The target is an HTH luxR-type domain-containing protein from Branchiibius.

Target sequence: MVILHSSPIVAEALRHGVRALDPAVAIDTKYSWTDFARTWDFAASWVIVDAYLDDHVPLALKVRSLVRVRSGVIVLGTMYSPALRDRALAEGAVTWLEPAQPLPDIVTDICAVTAVRPHGRPVTPRPGTALTDRELQLAGLHASRRGLTPTAIGRSLGLAPSTVKAHIAATRRKYRENGIPVRSREELAAALIADGYLVADDDWRRQARW

Starting binder: MDTLEELMDRFEVLVMWYEDTGAEEILEKMDKVEEELMERFGLTEREIIERFERRNDEDVREVEEARARRRR

A model of the two together, with the target as the first chain:
């Protein structure tokens, strides 16, 4: 089991609580997506992931990638947006847990869910506008609050700027085909937020007050 | 022991995570997955990349087909 949370206090409290309830479980804690990805050995079957890791990687993409490698995923975070939760569940997260409850209740829920073996990829169609892994990756870099230009994204990923622009245009086309006009980065961000692919700026501000 | 599909799933995820993070440790993990694919399944490096590209194309097509069915 890996507990991946931006607050070390939260991650360590959960580790202590789970270990007290199930002393046989191997538990590791990570505090960023980069440290998790760098050290992940595909051996642990469950990941408890913070909904609000402040990076350029959408929660939906984190969940999708973990499910693809047959990890069970529990998301932990305040639900400011039902769209974000619904997207995470559609990508294969088993459940979404709220932190605004007693620690023993969160720990009990984690232990109950993780007592069974995680299942494979979701078989149901994803709701809303479906994005490929590449489209969602580039949308996270371009349309998030840290938004990069296609040129800057191309330098970062070793892609030609025209390739990045083509993927962003494909994403915009998918939204237009669903009747959602997307003409600007701001409109793209709004569409992605409504589909649960991105976290709204206001929700980042609410999360920061914690 | 991982299947061919499980190793390809790991390879795909590692490629994406390297692109997202830039962490050099991920390149070592990719090399180990490639080595296992070559040793256990007789694949060349070119064949691994071809399989990776084909799986991406299939995923895109499947998503577009599911969306088209839902519009009807």
């Amino acid at each position: 089991m890996v507990i991946l949370h931006s607050s070390p206090i939260v991650a360590e409290a959960l580790r202590h609580g789970v270990r007290a309830l199930d002393p046989a479980v191997a538990i590791d804690t990570k505090y960023s997506w980069t440290d998790f990805a760098r050290t992940w050995d595909f051996a642990a079957s469950w990941v408890i992931v913070d909904a609000y890791l402040d990076d350029h990687v959408p929660l939906a993409l984190k969940v999708r990638s973990l499910v693809r490698v047959r990890s069970g995923v529990i998301v932990l975070g305040t639900m400011y947006s039902p769209a974000l939760r619904d997207r995470a569940l559609a990508e294969g997260a088993v459940t979404w847990l709220e932190p605004a409850q007693p620690l023993p209740d969160i720990v009990t829920d984690i232990c109950a869910v993780t007592a069974v073996r995680p299942h494979g990829r979701p078989v149901t169609p994803r709701p809303g506008t479906a994005l490929t892994d590449r489209e969602l990756q580039l949308a996270g870099l371009h349309a998030s609050r840290r938004g990069l230009t296609p040129t800057a994204i191309g330098r970062s990923l070793g892609l030609a700027p025209s390739t990045v622009k083509a993927h962003i245009a494909a994403t915009r086309r998918k939204y237009r085909e669903n009747g959602i006009p997307v003409r600007s980065r701001e409109e793209l961000a709004a569409a992605l937020i409504a589909d649960g692919y991105l976290v709204a700026d206001d929700d980042w501000r609410r999360q920061a007050r914690w | 022991m991982d299947t061919l599909e499980e190793l390809m799933d790991r390879f795909e995820v590692l490629v994406m995570w390297y692109e997202d993070t830039g962490a050099e440790e991920i390149l070592e993990k990719m090399d180990k997955v490639e080595e296992e694919l070559m040793e256990r399944f007789g694949l060349t490096e070119r064949e691994i990349i071809e399989r990776f590209e084909r799986r991406n194309d299939e995923d895109v097509r499947e998503v577009e087909e599911a969306r088209a069915r839902r519009r009807r």

Every structure and outcome here is a computed prediction, and none has been tested by experiment.

## Round 1

Is the effect on affinity positive, negative or null when the binder's Glu6 goes to Arg, Arg10 to Lys and Asp20 to Met?

Prediction: Null. The starting design remains the incumbent.

All three lie in helix 1. Arg6 replaces a salt bridge to the target's Arg70 with a like-charge pairing, and Lys10 keeps the contact with target Phe42. Met20 gives up hydrogen bonds to target His56 and Gln137 but adds packing on Leu61. Losses and gains may cancel.

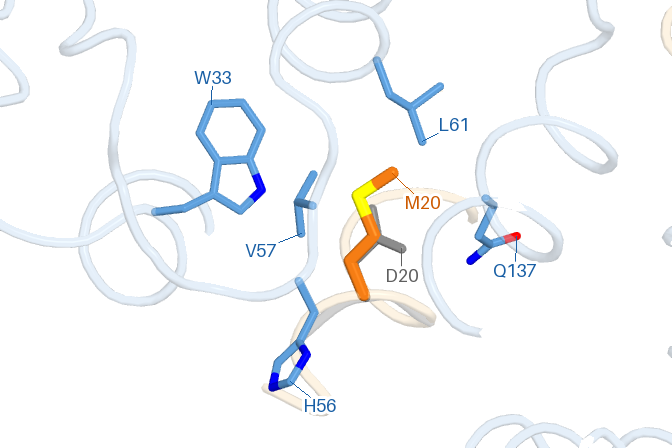
Asp20 to Met near target Trp33, His56, Val57, Leu61 and Gln137, with the old side chain gray, the new one orange and target residues blue. Throughout, dashed lines are the polar contacts of just the one model drawn; the text counts only contacts that most of the models share.

## Round 2

In what direction, if any, would the binder's Arg54 to Glu move binding?

Prediction: In neither direction, so the incumbent stays.

This helix 3 position makes no lasting target contact with either charge, which probably explains the tolerance. The pose does shift, bringing binder Asp59 against target Arg134.

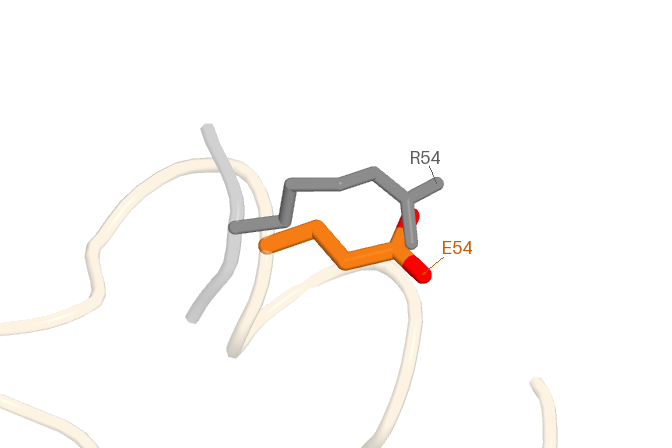
Arg54 to Glu, with no target residue close enough to draw.

## Round 3

Would a binder with Arg55 changed to His bind less well than the incumbent?

Prediction: No, about as well. The incumbent is kept.

Arg55, in helix 3, sits near the target's like-charged Arg121, whereas His55 has no stable partner. The pose moves and binder Asp9 gains a salt bridge to target Arg68, yet neither this nor removing the apparent repulsion brings a net benefit.

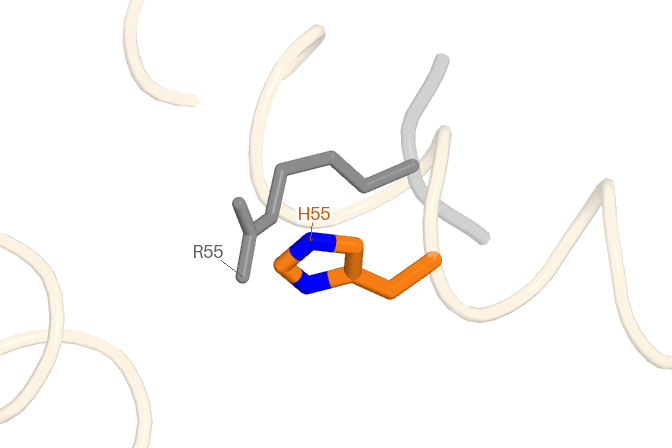
Arg55 to His, with the old binder laid onto the new pose and no target residue near enough to show.

## Round 4

What's the verdict on the binder's Arg71 to Gln?

Prediction: Neutral. Binding is essentially unchanged, and Arg71 stays.

Near the end of helix 4, Arg71 rests on target Glu177 and hydrogen-bonds to Asn178. Gln71 keeps neither contact as the pose shifts, suggesting that these tail interactions contribute little.

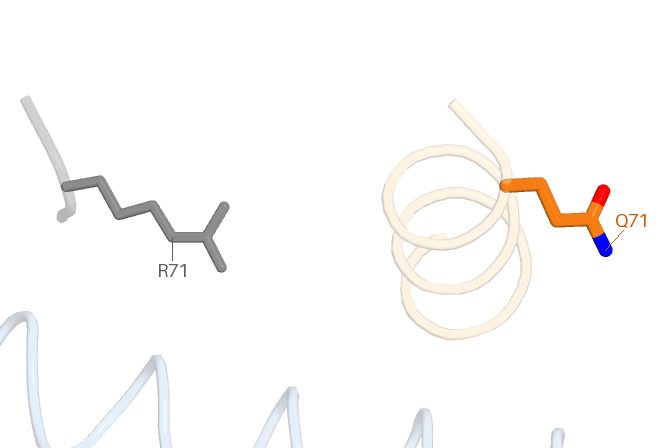
Arg71 to Gln, with the old binder overlaid on the new pose and no target residue within drawing range.

## Round 5

Does the binder's Lys29 to Met improve recognition of the target?

Prediction: No, recognition is about the same, and Lys29 stays.

From helix 2, lysine hydrogen-bonds to the backbone of target Arg38 and Trp40. Methionine cannot donate those bonds but lies against Arg38 and Thr39, apparently an even trade.

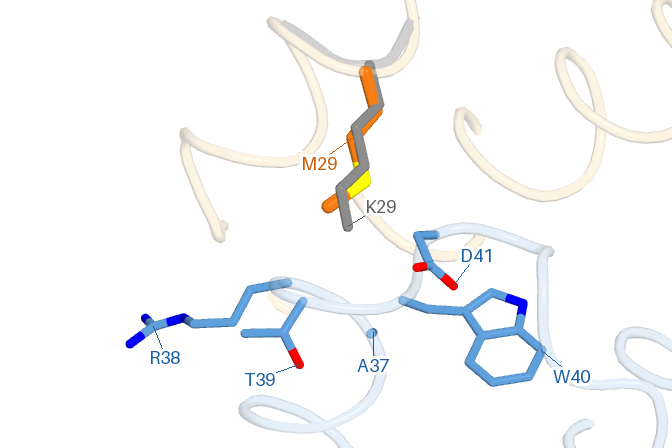
Lys29 to Met beside target Ala37, Arg38, Thr39, Trp40 and Asp41.

## Round 6

Does the binder's Asp20 to Gln have a positive, negative or null effect on affinity?

Prediction: Positive. This variant becomes the incumbent.

Asp20, in helix 1, makes a backbone hydrogen bond with target His56 and another bond to Gln137. Gln20 instead hydrogen-bonds to target Trp33 while keeping the packing on Val57, and binder Trp17 gains contact with target Phe42. A longer, uncharged amide plausibly suits this partly nonpolar site, offering hydrogen bonds without burying a charge.

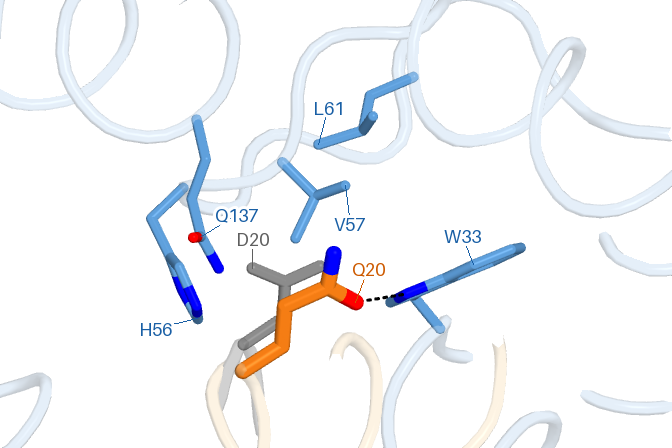
Asp20 to Gln among target Trp33, His56, Val57, Leu61 and Gln137.

## Round 7

Which way, if any, would the binder's Val33 to Ile move binding?

Prediction: It stays put, as does the incumbent.

Neither side chain at this helix 2 position engages the target, so an extra methyl group probably matters little. Binder Trp17 loses its contact with target Phe42 and its hydrogen bond to Ser65, at no evident cost.

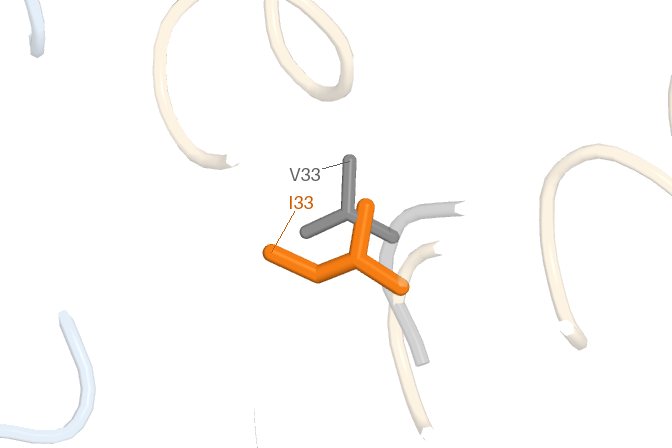
Val33 to Ile, with no target residue close enough to appear.

## Round 8

Would the binder bind less well with Arg10 to Gln, Leu14 to Tyr, Ala23 to Tyr and Lys29 to Met?

Prediction: Yes, far less well. The incumbent stands.

Gln10 and Tyr14 still meet target Phe42, while Tyr23, in the loop after helix 1, adds packing on target Thr34 and a hydrogen bond to Arg38. Met29 loses lysine's bonds to the target backbone, though that substitution alone was tolerated earlier. Binder Trp17 leaves target Leu66, and binder Ile26 leaves target Ala37. The bulky tyrosines may unseat this patch, but neither is tested alone.

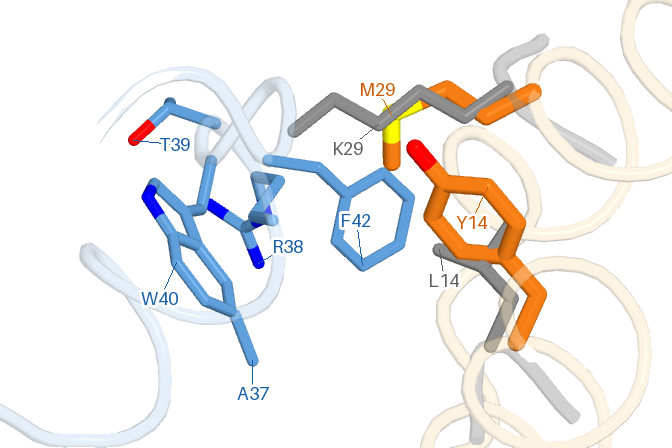
Lys29 to Met and Leu14 to Tyr near target Ala37, Arg38, Thr39, Trp40 and Phe42.

## Round 9

What's the verdict on the binder's Glu12 to Asp, Glu19 to Phe and Val60 to Trp?

Prediction: Favourable. Binding improves, and all three enter the incumbent.

In helix 1, Glu12 only grazes target Arg68, whereas the shorter Asp12 forms a salt bridge with it. Phe19 trades a salt bridge to target Arg134 for packing on that arginine and Leu159, surfaces that can suit an aromatic ring. Binder Glu58 takes over the salt bridge, and binder Asn56 bonds to target Arg68. Position 60, in helix 4, stays clear of the target. Positions 12 and 19 are the likelier contributors, but their shares are unknown.

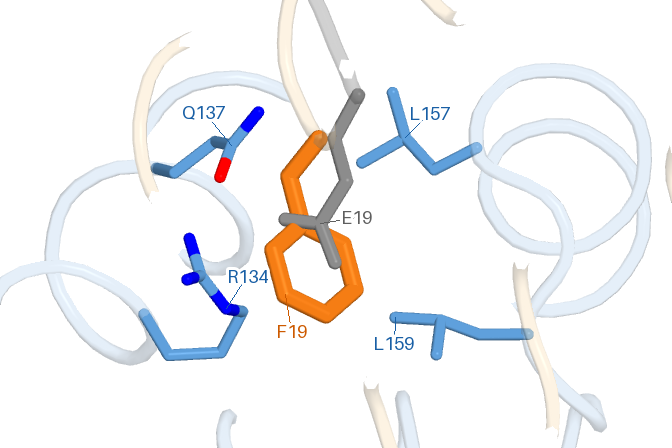
Glu19 to Phe beside target Arg134, Gln137, Leu157 and Leu159.

## Round 10

Does the binder's Ala23 to Gln confer improved recognition?

Prediction: No, recognition holds level, and Ala23 is retained.

Both side chains at this loop position touch target Arg38, so the extra length finds no new partner. Binder Glu25 loses its salt bridge to target Arg38 while binder Glu62 gains one to target Arg134, perhaps balancing out.

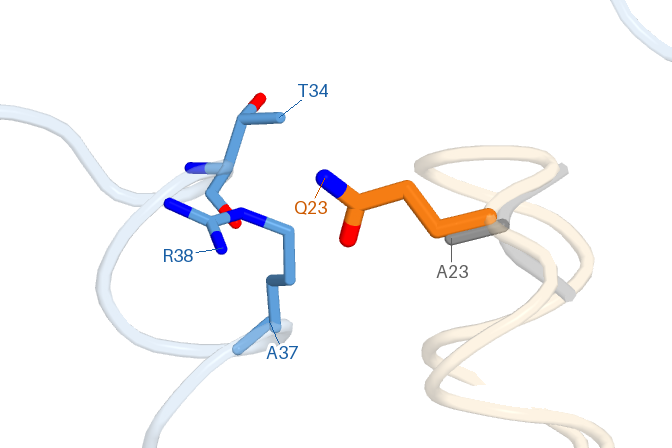
Ala23 to Gln near target Thr34, Ala37 and Arg38.

## Round 11

Is affinity affected positively, negatively or not at all by the binder's Glu6 to Asp, Phe19 to Ala, Lys29 to Glu and Arg70 to Gln?

Prediction: Negatively, by a large margin. None is kept.

Ala19 lacks the ring that covered target Arg134 and Leu159. Glu29 cannot donate lysine's hydrogen bonds to the target backbone, and Gln70, in helix 4, lets go of target Leu157. Asp6 forms a salt bridge with the target's Arg70, but the pose shifts and binder Asp9 and Asp12 lose theirs. With several sites weakened together, no single cause emerges.

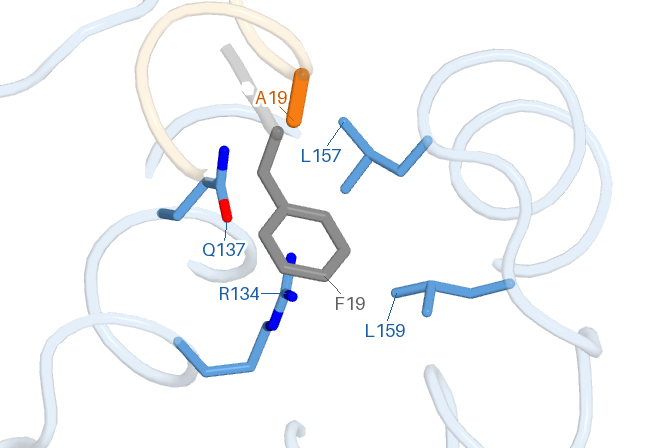
Phe19 to Ala beside target Arg134, Gln137, Leu157 and Leu159.

## Round 12

In what direction would the binder's Gln20 to Arg, Asp57 to Glu and Glu62 to Ala move binding?

Prediction: Sharply downward. The incumbent remains.

The variant has no reliable pose, so its contacts cannot be read. In the incumbent, Gln20 bonds to target Trp33, Glu62 in helix 4 touches target Thr163 and bonds to His167, and the loop residue Asp57 has no regular partner. A long, charged arginine may fit poorly at position 20, and alanine cannot reproduce Glu62's bond; either could matter.

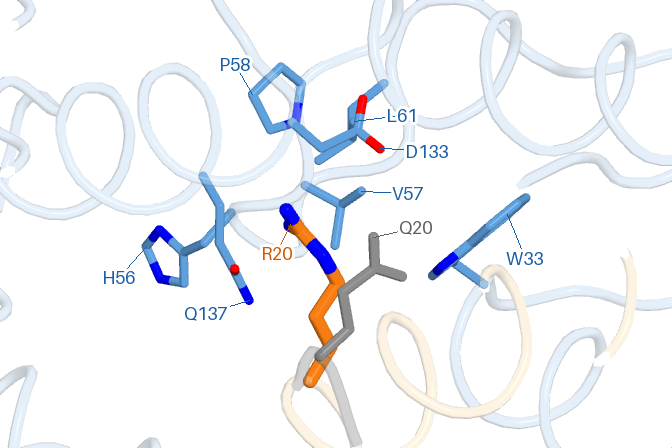
Gln20 to Arg with target Trp33, His56, Val57, Pro58, Leu61, Asp133 and Gln137.

## Round 13

Would the binder bind less well with Asp12 to Glu, Phe19 to Tyr and Asn56 to Tyr?

Prediction: Yes, less well, so the incumbent is unchanged.

Glu12 loses the salt bridge to target Arg68. Tyr56, in helix 3, also abandons that arginine, bonding to target Asp133 instead. Tyr19 keeps target Arg134 but loses Leu159, perhaps because its hydroxyl suits a nonpolar neighbour poorly. The result fits a role for both Arg68 and Leu159 without separating them.

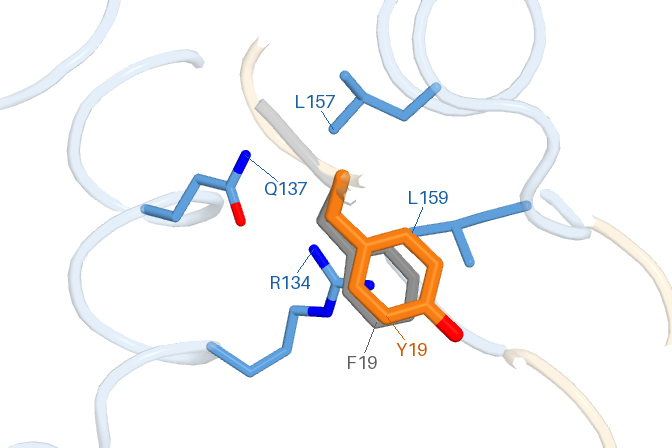
Phe19 to Tyr beside target Arg134, Gln137, Leu157 and Leu159.

## Round 14

What's the verdict on the binder's Val13 to Pro, Glu58 to Leu and Glu65 to Leu?

Prediction: Unfavourable, with much weaker binding. None is carried forward.

Val13 nestles against target Ser65, Arg68 and Val69; Pro13 reaches only Val69. Proline lacks a backbone NH and may distort helix 1, consistent with binder Asp12 losing target Arg68 and binder Trp17 losing target Phe36. Leu58, in a loop, swaps a salt bridge to target Arg134 for packing, and Leu65, in helix 4, loses target Leu159 and Ala160. Proline is a plausible but unproven culprit.

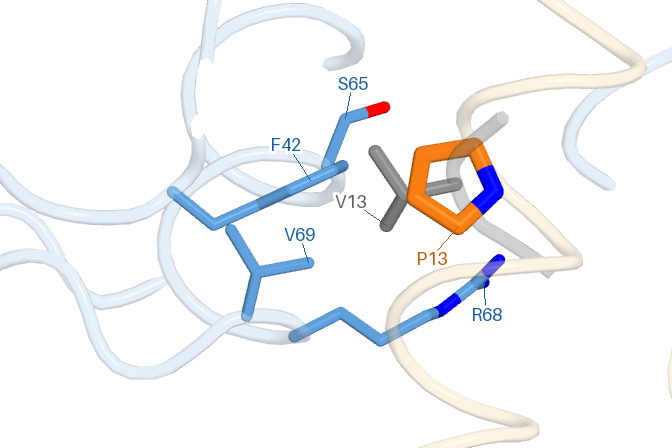
Val13 to Pro near target Phe42, Ser65, Arg68 and Val69.

## Round 15

Do the binder's Asp9 to Gln, Val13 to Ile and Met16 to Tyr improve recognition?

Prediction: No, recognition worsens greatly. The incumbent holds.

All three are on the binding face of helix 1. Neutral Gln9 loses the salt bridge to target Arg70. Ile13 keeps valine's partners and adds target Phe42, while Tyr16 keeps target Asp133 but loses Ser65. Binder Glu62 also loses its bond to target His167. Lost charge pairing or added bulk could be responsible, although Asp9's bridge vanished in round 1 without a net penalty.

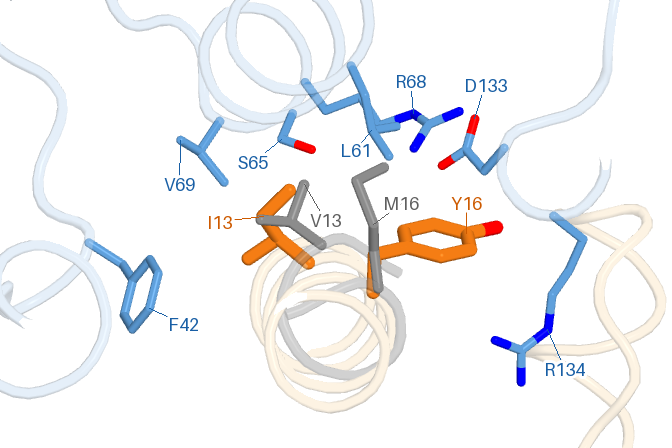
Val13 to Ile and Met16 to Tyr with target Phe42, Leu61, Ser65, Arg68, Val69, Asp133 and Arg134.

## Round 16

Is the effect on affinity positive, negative or null for the binder's Met30 to Glu, Phe52 to Tyr, Arg54 to Glu and Glu58 to Val?

Prediction: Positive. All four join the incumbent.

Val58 gives up a salt bridge to target Arg134 but also removes a negative charge near target Asp133. Tyr52, in helix 3, only brushes that arginine. Positions 30 and 54 stay off the target, and Glu54 alone was neutral earlier. Binder Met16 and Gln20 now reach target Gln137, and Phe19 adds target Leu157. Helix 1 may be better seated, but the direct contacts do not explain the gain well.

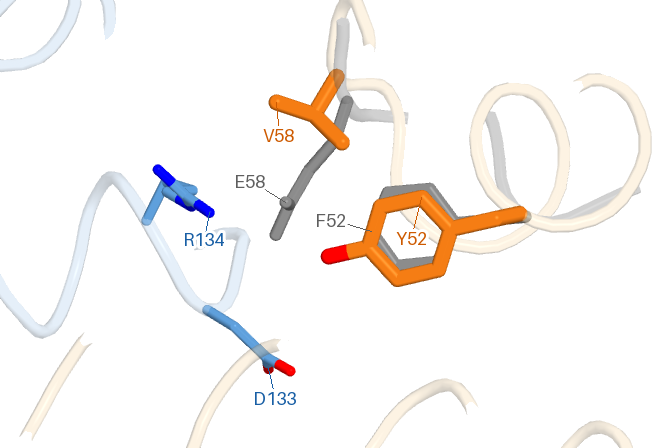
Glu58 to Val and Phe52 to Tyr near target Asp133 and Arg134.

## What the target wants

The best design combines the substitutions of rounds 6, 9 and 16 and is predicted to bind far better than the start.

Final binder: MDTLEELMDRFDVLVMWYFQTGAEEILEKEDKVEEELMERFGLTEREIIERYEERNDVDWREVEEARARRRR

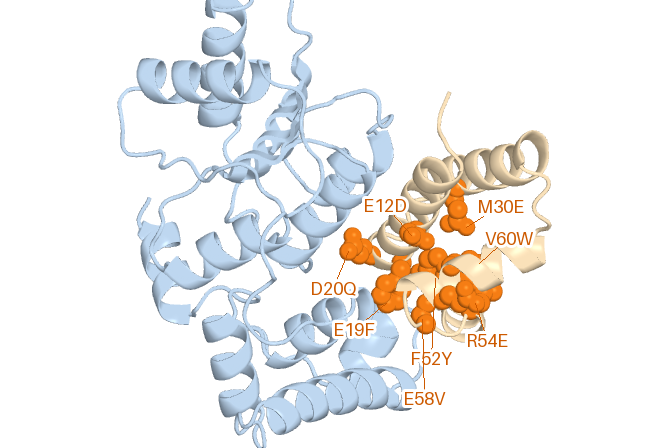
The whole final complex, target pale blue and binder pale orange, with side chains that differ from the start as orange spheres.

The predictions favour an interface carried by binder helix 1. Its Trp17 lies among target Trp33, Phe36, Trp40, Phe42 and Leu66, though its importance is inferred from contacts alone. Around it, they favour compact Val13 and nonpolar Leu14 and Met16. Position 20 suits a neutral amide that can bond to target Trp33 and Gln137, the only gain traced to a single substitution. Position 19 appears to suit a nonpolar ring against target Arg134, Leu157 and Leu159.

At the edges, the favoured design sets acidic binder residues 6, 9, 12 and 25 against target Arg70, Arg68 and Arg38. Binder Asn56 also bonds to target Arg68, and binder Glu62 engages target Arg134 and His167. Single substitutions at binder positions 23, 29, 33, 54, 55 and 71 make little predicted difference.

The predictions discourage proline in helix 1, extra bulk at 13, 14 or 16, alanine or tyrosine at 19, arginine at 20 and removal of Glu62. Each warning comes from substitutions made together, so each is a caution about that residue rather than proof against it.